Scientist: What is the target, and where does the antibody sit on it?

Colleague: It is the UPF0235 protein AKJ40_00165 from candidate division MSBL1, or possibly one domain of it. The site combines a strand-and-loop segment with both ends of the chain. Structures and outcomes here are all computed, so each mutation's effect is inferred from a predicted interface and is never measured.

Scientist: The target sequence is: MLKQEDNGVVVNLKVIPNSQKFEIKDVNPWRKKLRISVSSSPEDGKANQELLDGLETVLGSKVDIVSGVKSREKQIVVRDVPIDEVIEKLGLRDFISDF

The starting antibody Fv, numbered sequentially along each chain, is: VH: EVQLVESGGGLVQPGGSLRLSCAASGFTLSNKYMHWVRQAPGKGLEWVAYIHARRSGTDYADSVKGRFTISADTSKNTAYLQMNSLRAEDTAVYYCSRMNINVDDSIKLDYWGQGTLVTVSS VL: DIQMTQSPSSLSASVGDRVTITCRASQAIGNDLAWYQQKPGKAPKLLIYAASTLQSGVPSRFSGSGSGTDFTLTISSLQPEDFATYYCQSSYNSLTFGQGTKVEIK

Predicted structure:
């Protein structure tokens, strides 16, 4: 689901476009991806920009897409935020038992 | 000590309904996935449904979709399985189990209840 | 959905024997596999998770190996209390159990 790497914390996502709003939803327990809804359509960067803007607001730091730019399944990197703080701000303590 | 206790099983006619309960102690239900898994007499294990109690995320096996509803009451630390439109093939011992997701992405169902028997017979 | 096929369906072995049980997934599941022991009239008990990680309190004679599609549970020296049915279980897309392997002691 997430791991600390040299360039930041990498998080695995499933993006749900065409929703009512940006929202951090839940974790799929089988594939261990954080589901995030966005209101934008999946076309040409709109969903991605809404995703990044929303995540940067929640995390208080820069977020970049590392893989899956054209996919609903993405990896993002969170810059300059410790993994414990990423877990807290994304609400992942509800899902992860050990840390 | 973690314990899970199922209740609410019994004999019911086809088309009938039952509600199963899974009472948890020794941990807080709200931050866990809770599962129902069933075992027909002399048969293997079959997953039925899960709920994440705090976020209300659910999923169901295809064999029960539209007929069964999983829910949780965090104030009672209890999960439920509402079973409607019961069929003979739903006859089984129903177990509840707790699932953990570790930060290394490993999954385990580490605690199981004793099970409750549901018999659907005309 | 993923199908999990266990082999053999049943076996008989003597105390002290090395016992192996195999489990094959219909598609690659990485290490998203667990092993359970079930005795008659009892709930399943977790033995192994993440293909090879031993659950706390489980005797070290139990071990798991494999990845992808082919997995093995090994009991290095069978004991009388190991008479049970063993299930593998995938957690890749949903919880899917193998059909079980009954271990009987001669």
């Amino acid at each position: 689901m997430l791991k600390q790497e040299d360039n930041g914390v990498v998080v695995n996502l499933k993006v749900i476009p065409n929703s009512q709003k940006f929202e951090i939803k839940d974790v799929n327990p089988w594939r261990k991806k954080l589901r995030i809804s966005v209101s934008s359509s999946p076309e040409d960067g709109k969903a991605n920009q809404e995703l990044l803007d929303g995540l940067e607001t929640v995390l208080g730091s820069k977020v970049d897409i590392v893989s899956g730019v054209k996919s609903r399944e993405k990896q993002i990197v969170v810059r300059d935020v410790p993994i414990d703080e990423v877990i807290e701000k994304l609400g992942l303590r509800d899902f992860i038992s050990d840390f | 000590e973690v314990q899970l206790v199922e209740s609410g099983g019994g004999l019911v006619q086809p088309g009938g309904s039952l509600r199963l309960s899974c009472a948890a102690s020794g941990f807080t239900l709200s931050n866990k996935y809770m599962h129902w898994v069933r075992q027909a007499p002399g048969k293997g294990l079959e997953w039925v449904a899960y709920i994440h109690a705090r976020r209300s995320g659910t999923d169901y096996a295809d064999s029960v979709k539209g007929r069964f509803t999983i829910s949780a009451d965090t104030s009672k630390n209890t999960a439920y399985l509402q079973m409607n439109s019961l069929r003979a093939e739903d006859t089984a011992v129903y177990y509840c189990s707790r699932m953990n997701i570790n930060v290394d992405d490993s999954i385990k169902l580490d605690y199981w209840g004793q099970g409750t028997l549901v018999t659907v017979s005309s | 959905d993923i199908q999990m096929t266990q082999s053999p369906s049943s076996l008989s072995a003597s105390v002290g024997d090395r016992v192996t049980i195999t489990c094959r997934a219909s598609q690659a599941i990485g290490n998203d596999l667990a092993w359970y022991q079930q005795k008659p009239g009892k709930a399943p008990k977790l033995l192994i998770y993440a293909a090879s990680t031993l659950q706390s309190g489980v005797p070290s004679r139990f071990s798991g190996s494999g990845s992808g599609t082919d997995f093995t549970l090994t009991i290095s020296s069978l004991q009388p209390e190991d008479f049970a049915t063993y299930y593998c279980q995938s957690s890749y897309n949903s919880l899917t159990f193998g059909q079980g392997t009954k271990v009987e002691i001669k």

What happens with heavy-chain R55E+N102K?

Colleague: Predicted affinity decreases. Arg55, in CDR-H2, forms a salt bridge with target Asp94 and hydrogen-bonds to the target backbone at Lys25 and Gly91, while Asn102, in CDR-H3, only grazes the target. Glutamate could repel Asp94, but the variant has no reliable pose to confirm that.

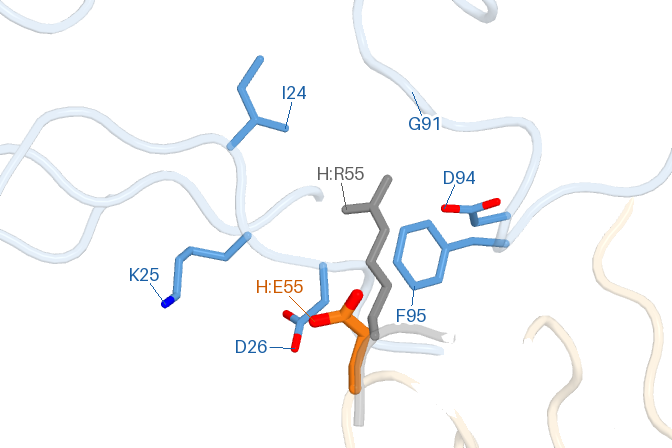
Heavy-chain R55E near target Lys25, Gly91 and Asp94, with the old side chain gray, the new one orange and target residues blue. Dashes in these pictures mark polar contacts in a single prediction; only those that persist from model to model count as bonds in the text.

Scientist: And heavy-chain R54Y+N102D?

Colleague: Predicted affinity decreases sharply. Tyrosine cannot keep the salt bridge from Arg54 to target Asp94, and Asp102 puts a negative charge near target Asp98. Either could hurt, though the modelled complex is too uncertain to say which.

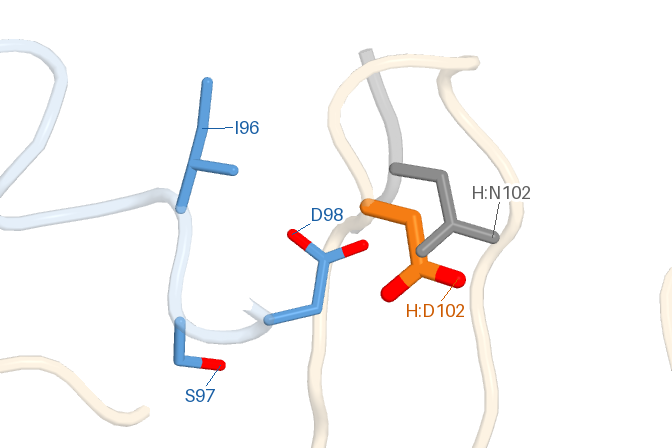
Heavy-chain N102D beside target Ile96, Ser97 and Asp98.

Scientist: What about heavy-chain Y33H, in CDR-H1?

Colleague: There is a large decrease in predicted affinity. Tyr33 packs against target Pro29 and Phe95 and hydrogen-bonds to the target's Val27 backbone. No dependable pose emerges with histidine, which is probably too short and polar to do both jobs.

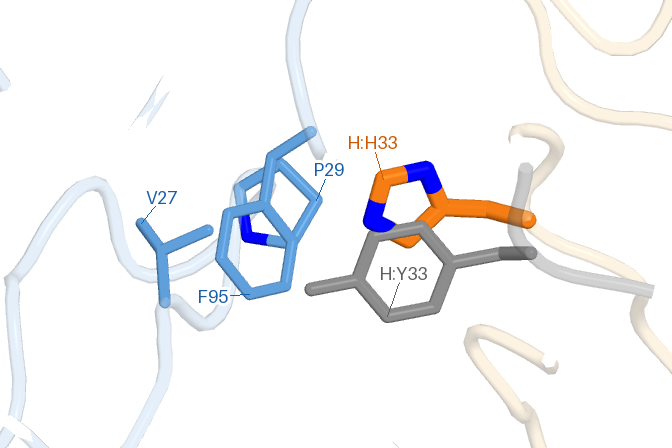
Heavy-chain Y33H with target Val27, Pro29 and Phe95.

Scientist: How does heavy-chain I107L + light-chain Y92R fare?

Colleague: Predicted affinity decreases greatly. Ile107, in CDR-H3, rests against target Trp30 and Lys32, and Tyr92, in CDR-L3, brushes target Trp30 and Arg31. Leucine branches differently, and arginine adds positive charge to a basic patch, but without a credible pose both explanations are guesses.

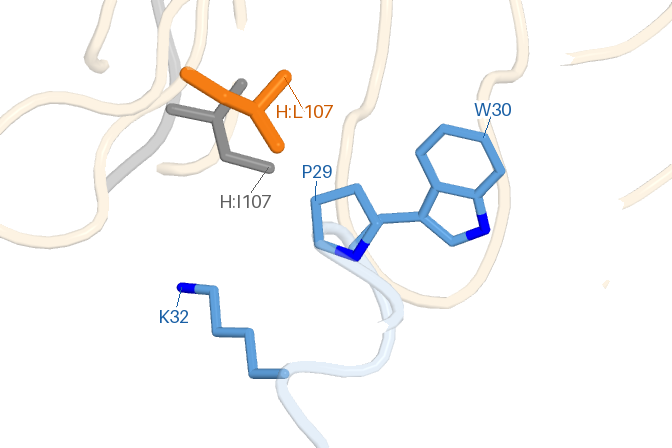
Heavy-chain I107L with target Pro29, Trp30 and Lys32.

Scientist: What does light-chain D32E do in CDR-L1?

Colleague: It increases predicted affinity, making this variant the current lead. Both acids form a salt bridge with target Lys32, but glutamate reaches one carbon farther. Heavy-chain Asn102, Ser106 and Lys108 now also pack against target Phe99, so the longer link may let CDR-H3 settle more snugly.

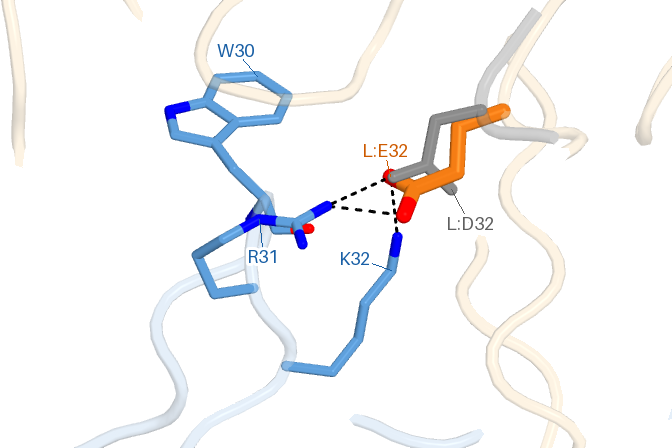
Light-chain D32E beside target Trp30, Arg31 and Lys32.

Scientist: With that carried forward, what about heavy-chain Y33H?

Colleague: Again, predicted affinity decreases steeply, and the pose is unreliable. Glu32 on the light chain apparently cannot compensate for giving up tyrosine's hydrogen bond to target Val27 and its fit against Pro29 and Phe95.

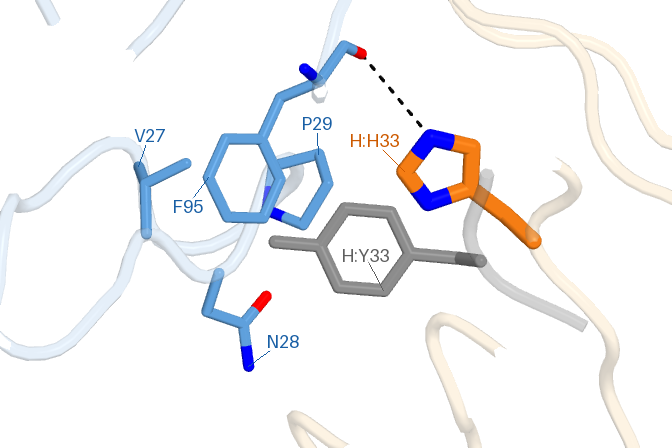
Heavy-chain Y33H among target Val27, Asn28, Pro29 and Phe95.

Scientist: And light-chain Y49Q, in the framework?

Colleague: The decrease in predicted affinity is large. Tyr49 lies against target Phe99, whereas glutamine makes no lasting contact. Heavy-chain Asn100 and Asn102 also lose Phe99, despite new packing elsewhere. This suggests that the framework ring helps hold the target's tail against CDR-H3.

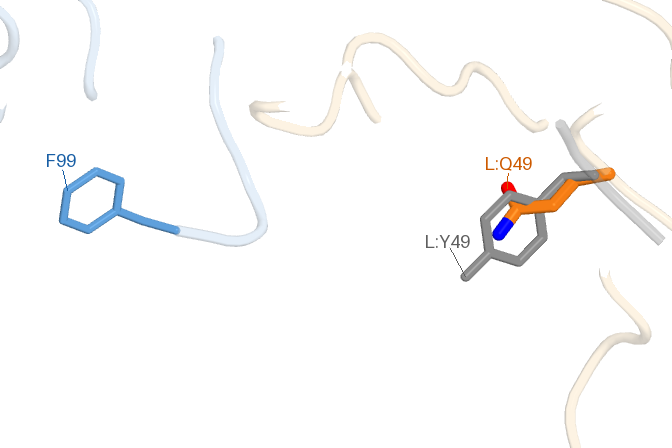
Light-chain Y49Q with target Phe99.

Scientist: What comes of heavy-chain R54K+G57S, both in CDR-H2?

Colleague: Predicted affinity increases, and both mutations join the current lead. Lysine preserves arginine's packing and salt bridge with target Asp94. Serine just reaches target Asp26, where glycine had no stable contact, and heavy-chain Asp105 gains a backbone hydrogen bond to target Lys32. Neither mutation can be credited alone.

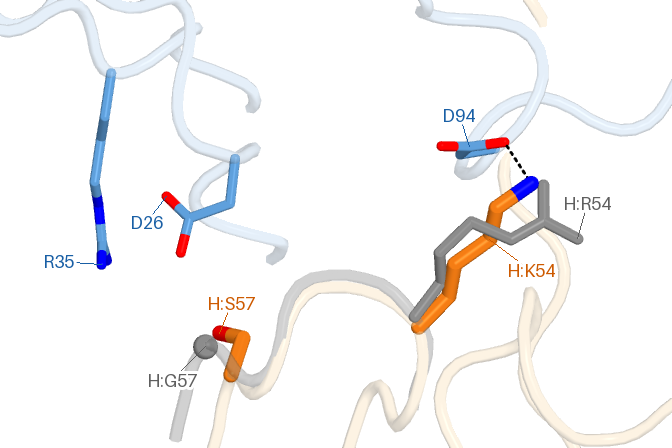
Heavy-chain R54K+G57S with target Asp26, Arg35 and Asp94.

Scientist: How about heavy-chain R55E+S106L?

Colleague: This pair greatly decreases predicted affinity. Glu55 still touches target Phe95, but loses arginine's backbone hydrogen bonds and salt bridge, leaving a negative charge beside target Asp94. Leu106, in CDR-H3, packs against target Phe99 more than serine does. The charge reversal is the likelier cause, as it also appears in the earlier R55E variant.

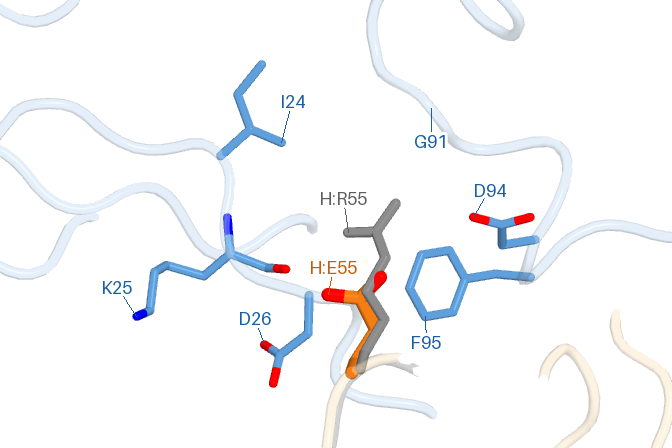
Heavy-chain R55E near target Lys25, Asp26, Gly91, Asp94 and Phe95.

Scientist: What about heavy-chain N100L + light-chain S94G?

Colleague: Predicted affinity increases, so the current lead takes on both. In CDR-H3, Leu100 gives up asparagine's hydrogen bond to target Ser97 but still packs against Ser97 and Phe99. Light-chain position 94 only skims target Trp30 either way, while heavy-chain Ile107 gains packing on that ring. Two other hydrogen bonds disappear too, so better nonpolar fit may outweigh the polar losses, though the mutations' shares are unresolved.

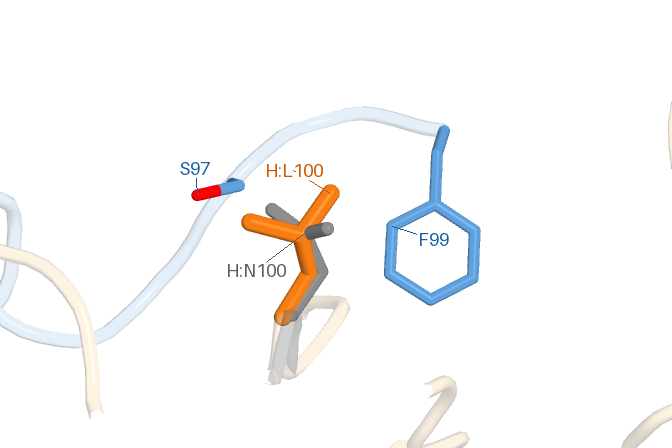
Heavy-chain N100L beside target Ser97 and Phe99.

Scientist: Does heavy-chain Y50F, in CDR-H2, change anything?

Colleague: Predicted affinity is essentially unchanged, and the current lead keeps tyrosine. Both rings pack against target Pro29 and Trp30, so the hydroxyl seems dispensable.

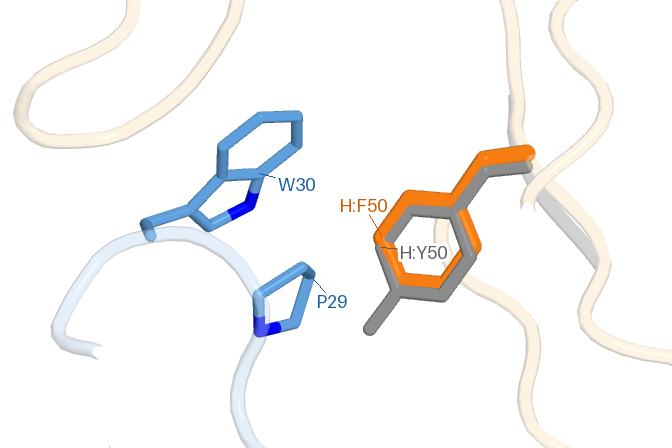
Heavy-chain Y50F with target Pro29 and Trp30.

Scientist: And heavy-chain N31I+Y50E?

Colleague: Here predicted affinity decreases sharply. Ile31, in CDR-H1, contacts target Asp94 as asparagine does. Glu50, however, loses target Pro29 and hardly reaches Trp30, and heavy-chain Tyr33 loses its hydrogen bond to target Val27. Replacing a ring with a charge against this nonpolar surface is the likelier problem.

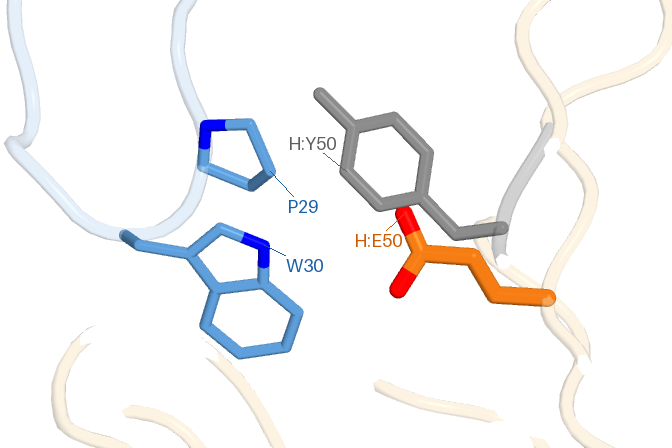
Heavy-chain Y50E with target Pro29 and Trp30.

Scientist: What is the effect of heavy-chain Y33P+I101H?

Colleague: A large decrease in predicted affinity. Proline retains only a faint contact with target Phe95. His101, in CDR-H3, keeps the backbone hydrogen bond to target Ser97 but packs against Lys32 instead of Pro29. Both positions thus let go of Pro29, and heavy-chain Met99 and Ile107 lose target Trp30, suggesting a looser hold on that whole loop.

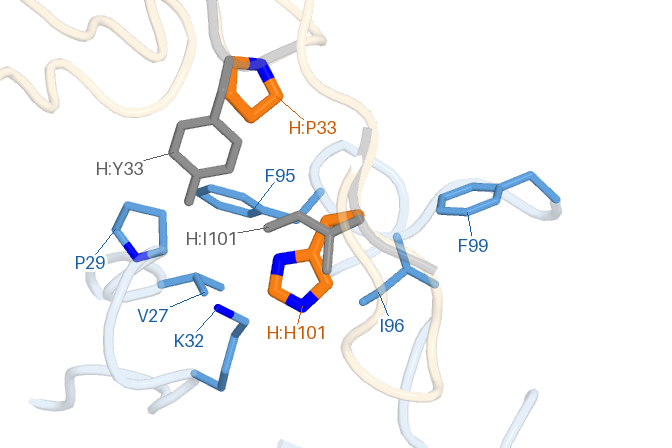
Heavy-chain Y33P+I101H with target Val27, Pro29, Lys32, Phe95 and Phe99.

Scientist: What if heavy-chain K54R+L100N restores those starting residues?

Colleague: Predicted affinity decreases. Arg54 keeps the salt bridge to target Asp94, and heavy-chain Asn100 and Lys32 both regain hydrogen bonds to target Ser97, so the contacts do not explain the loss. At least one of Lys54 and Leu100 appears to help.

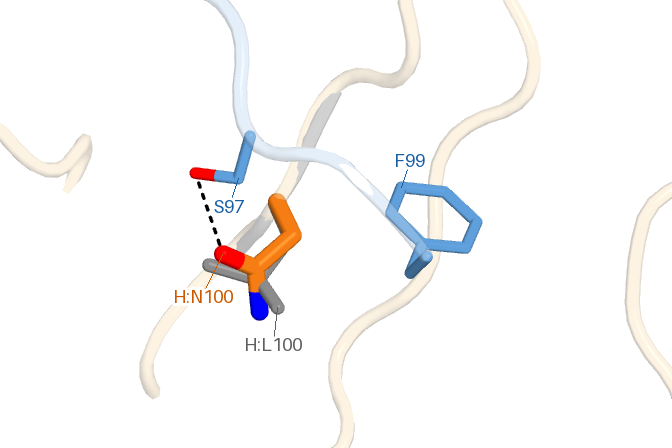
Heavy-chain L100N beside target Ser97 and Phe99.

Scientist: How does heavy-chain L100Y compare?

Colleague: It decreases predicted affinity. Tyrosine keeps leucine's contact with target Ser97 but loses Phe99, as does light-chain Tyr49, and heavy-chain Asn102 loses its hydrogen bond to the Phe99 backbone. The bulkier ring may nudge the target's tail away.

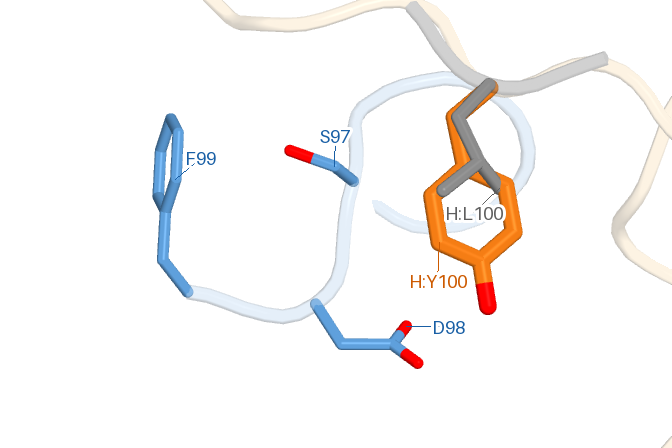
Heavy-chain L100Y with target Ser97, Asp98 and Phe99.

Scientist: And heavy-chain H52V + light-chain Y92L?

Colleague: Predicted affinity decreases. In CDR-H2, valine keeps target Phe95 but loses histidine's packing and backbone hydrogen bond at Asp94. Leu92 loses tyrosine's contacts with target Arg31, and light-chain Glu32 loses a salt bridge there, although light-chain Asn93 gains a hydrogen bond to it. Either mutation could be responsible.

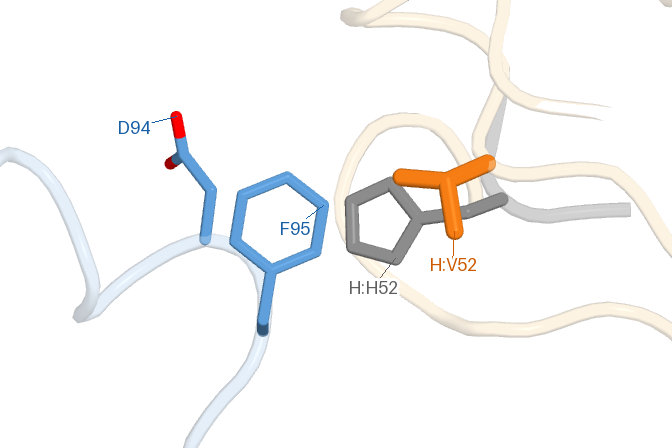
Heavy-chain H52V beside target Asp94 and Phe95.

Scientist: Which design is best overall?

Colleague: The one with heavy-chain R54K+G57S+N100L and light-chain D32E+S94G. Its predicted affinity is far above the starting design's, and its interface is modelled confidently.

Its sequence is: VH: EVQLVESGGGLVQPGGSLRLSCAASGFTLSNKYMHWVRQAPGKGLEWVAYIHAKRSSTDYADSVKGRFTISADTSKNTAYLQMNSLRAEDTAVYYCSRMLINVDDSIKLDYWGQGTLVTVSS VL: DIQMTQSPSSLSASVGDRVTITCRASQAIGNELAWYQQKPGKAPKLLIYAASTLQSGVPSRFSGSGSGTDFTLTISSLQPEDFATYYCQSSYNGLTFGQGTKVEIK

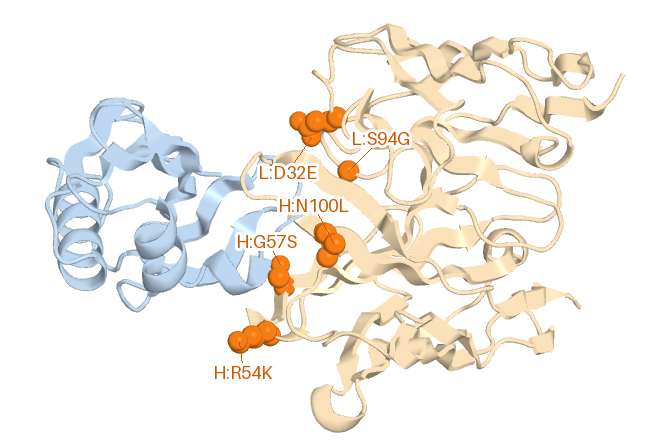
The final complex, with the target pale blue, the binder pale orange and side chains that differ from the start as orange spheres.

Scientist: So what does this target want from a binder?

Colleague: The predictions favor aromatic and nonpolar side chains around target Pro29, Trp30 and Phe95: heavy-chain Tyr33, tyrosine or phenylalanine at 50, and probably Ile101 and Ile107. Target Phe99 is best served by light-chain Tyr49 and a medium-sized nonpolar residue such as heavy-chain Leu100.

They also favor complementary charges, with heavy-chain Lys54 and Arg55 facing target Asp94 and light-chain Glu32 reaching target Arg31 and Lys32. Heavy-chain His52 and Ser57 add hydrogen bonds to the target's Asp94 backbone and Asp26, although their individual value is uncertain.

They argue against putting an acid beside target Asp94 or against Pro29 and Trp30, replacing heavy-chain Tyr33 or light-chain Tyr49 with smaller residues, and crowding heavy-chain position 100 with a bulky ring.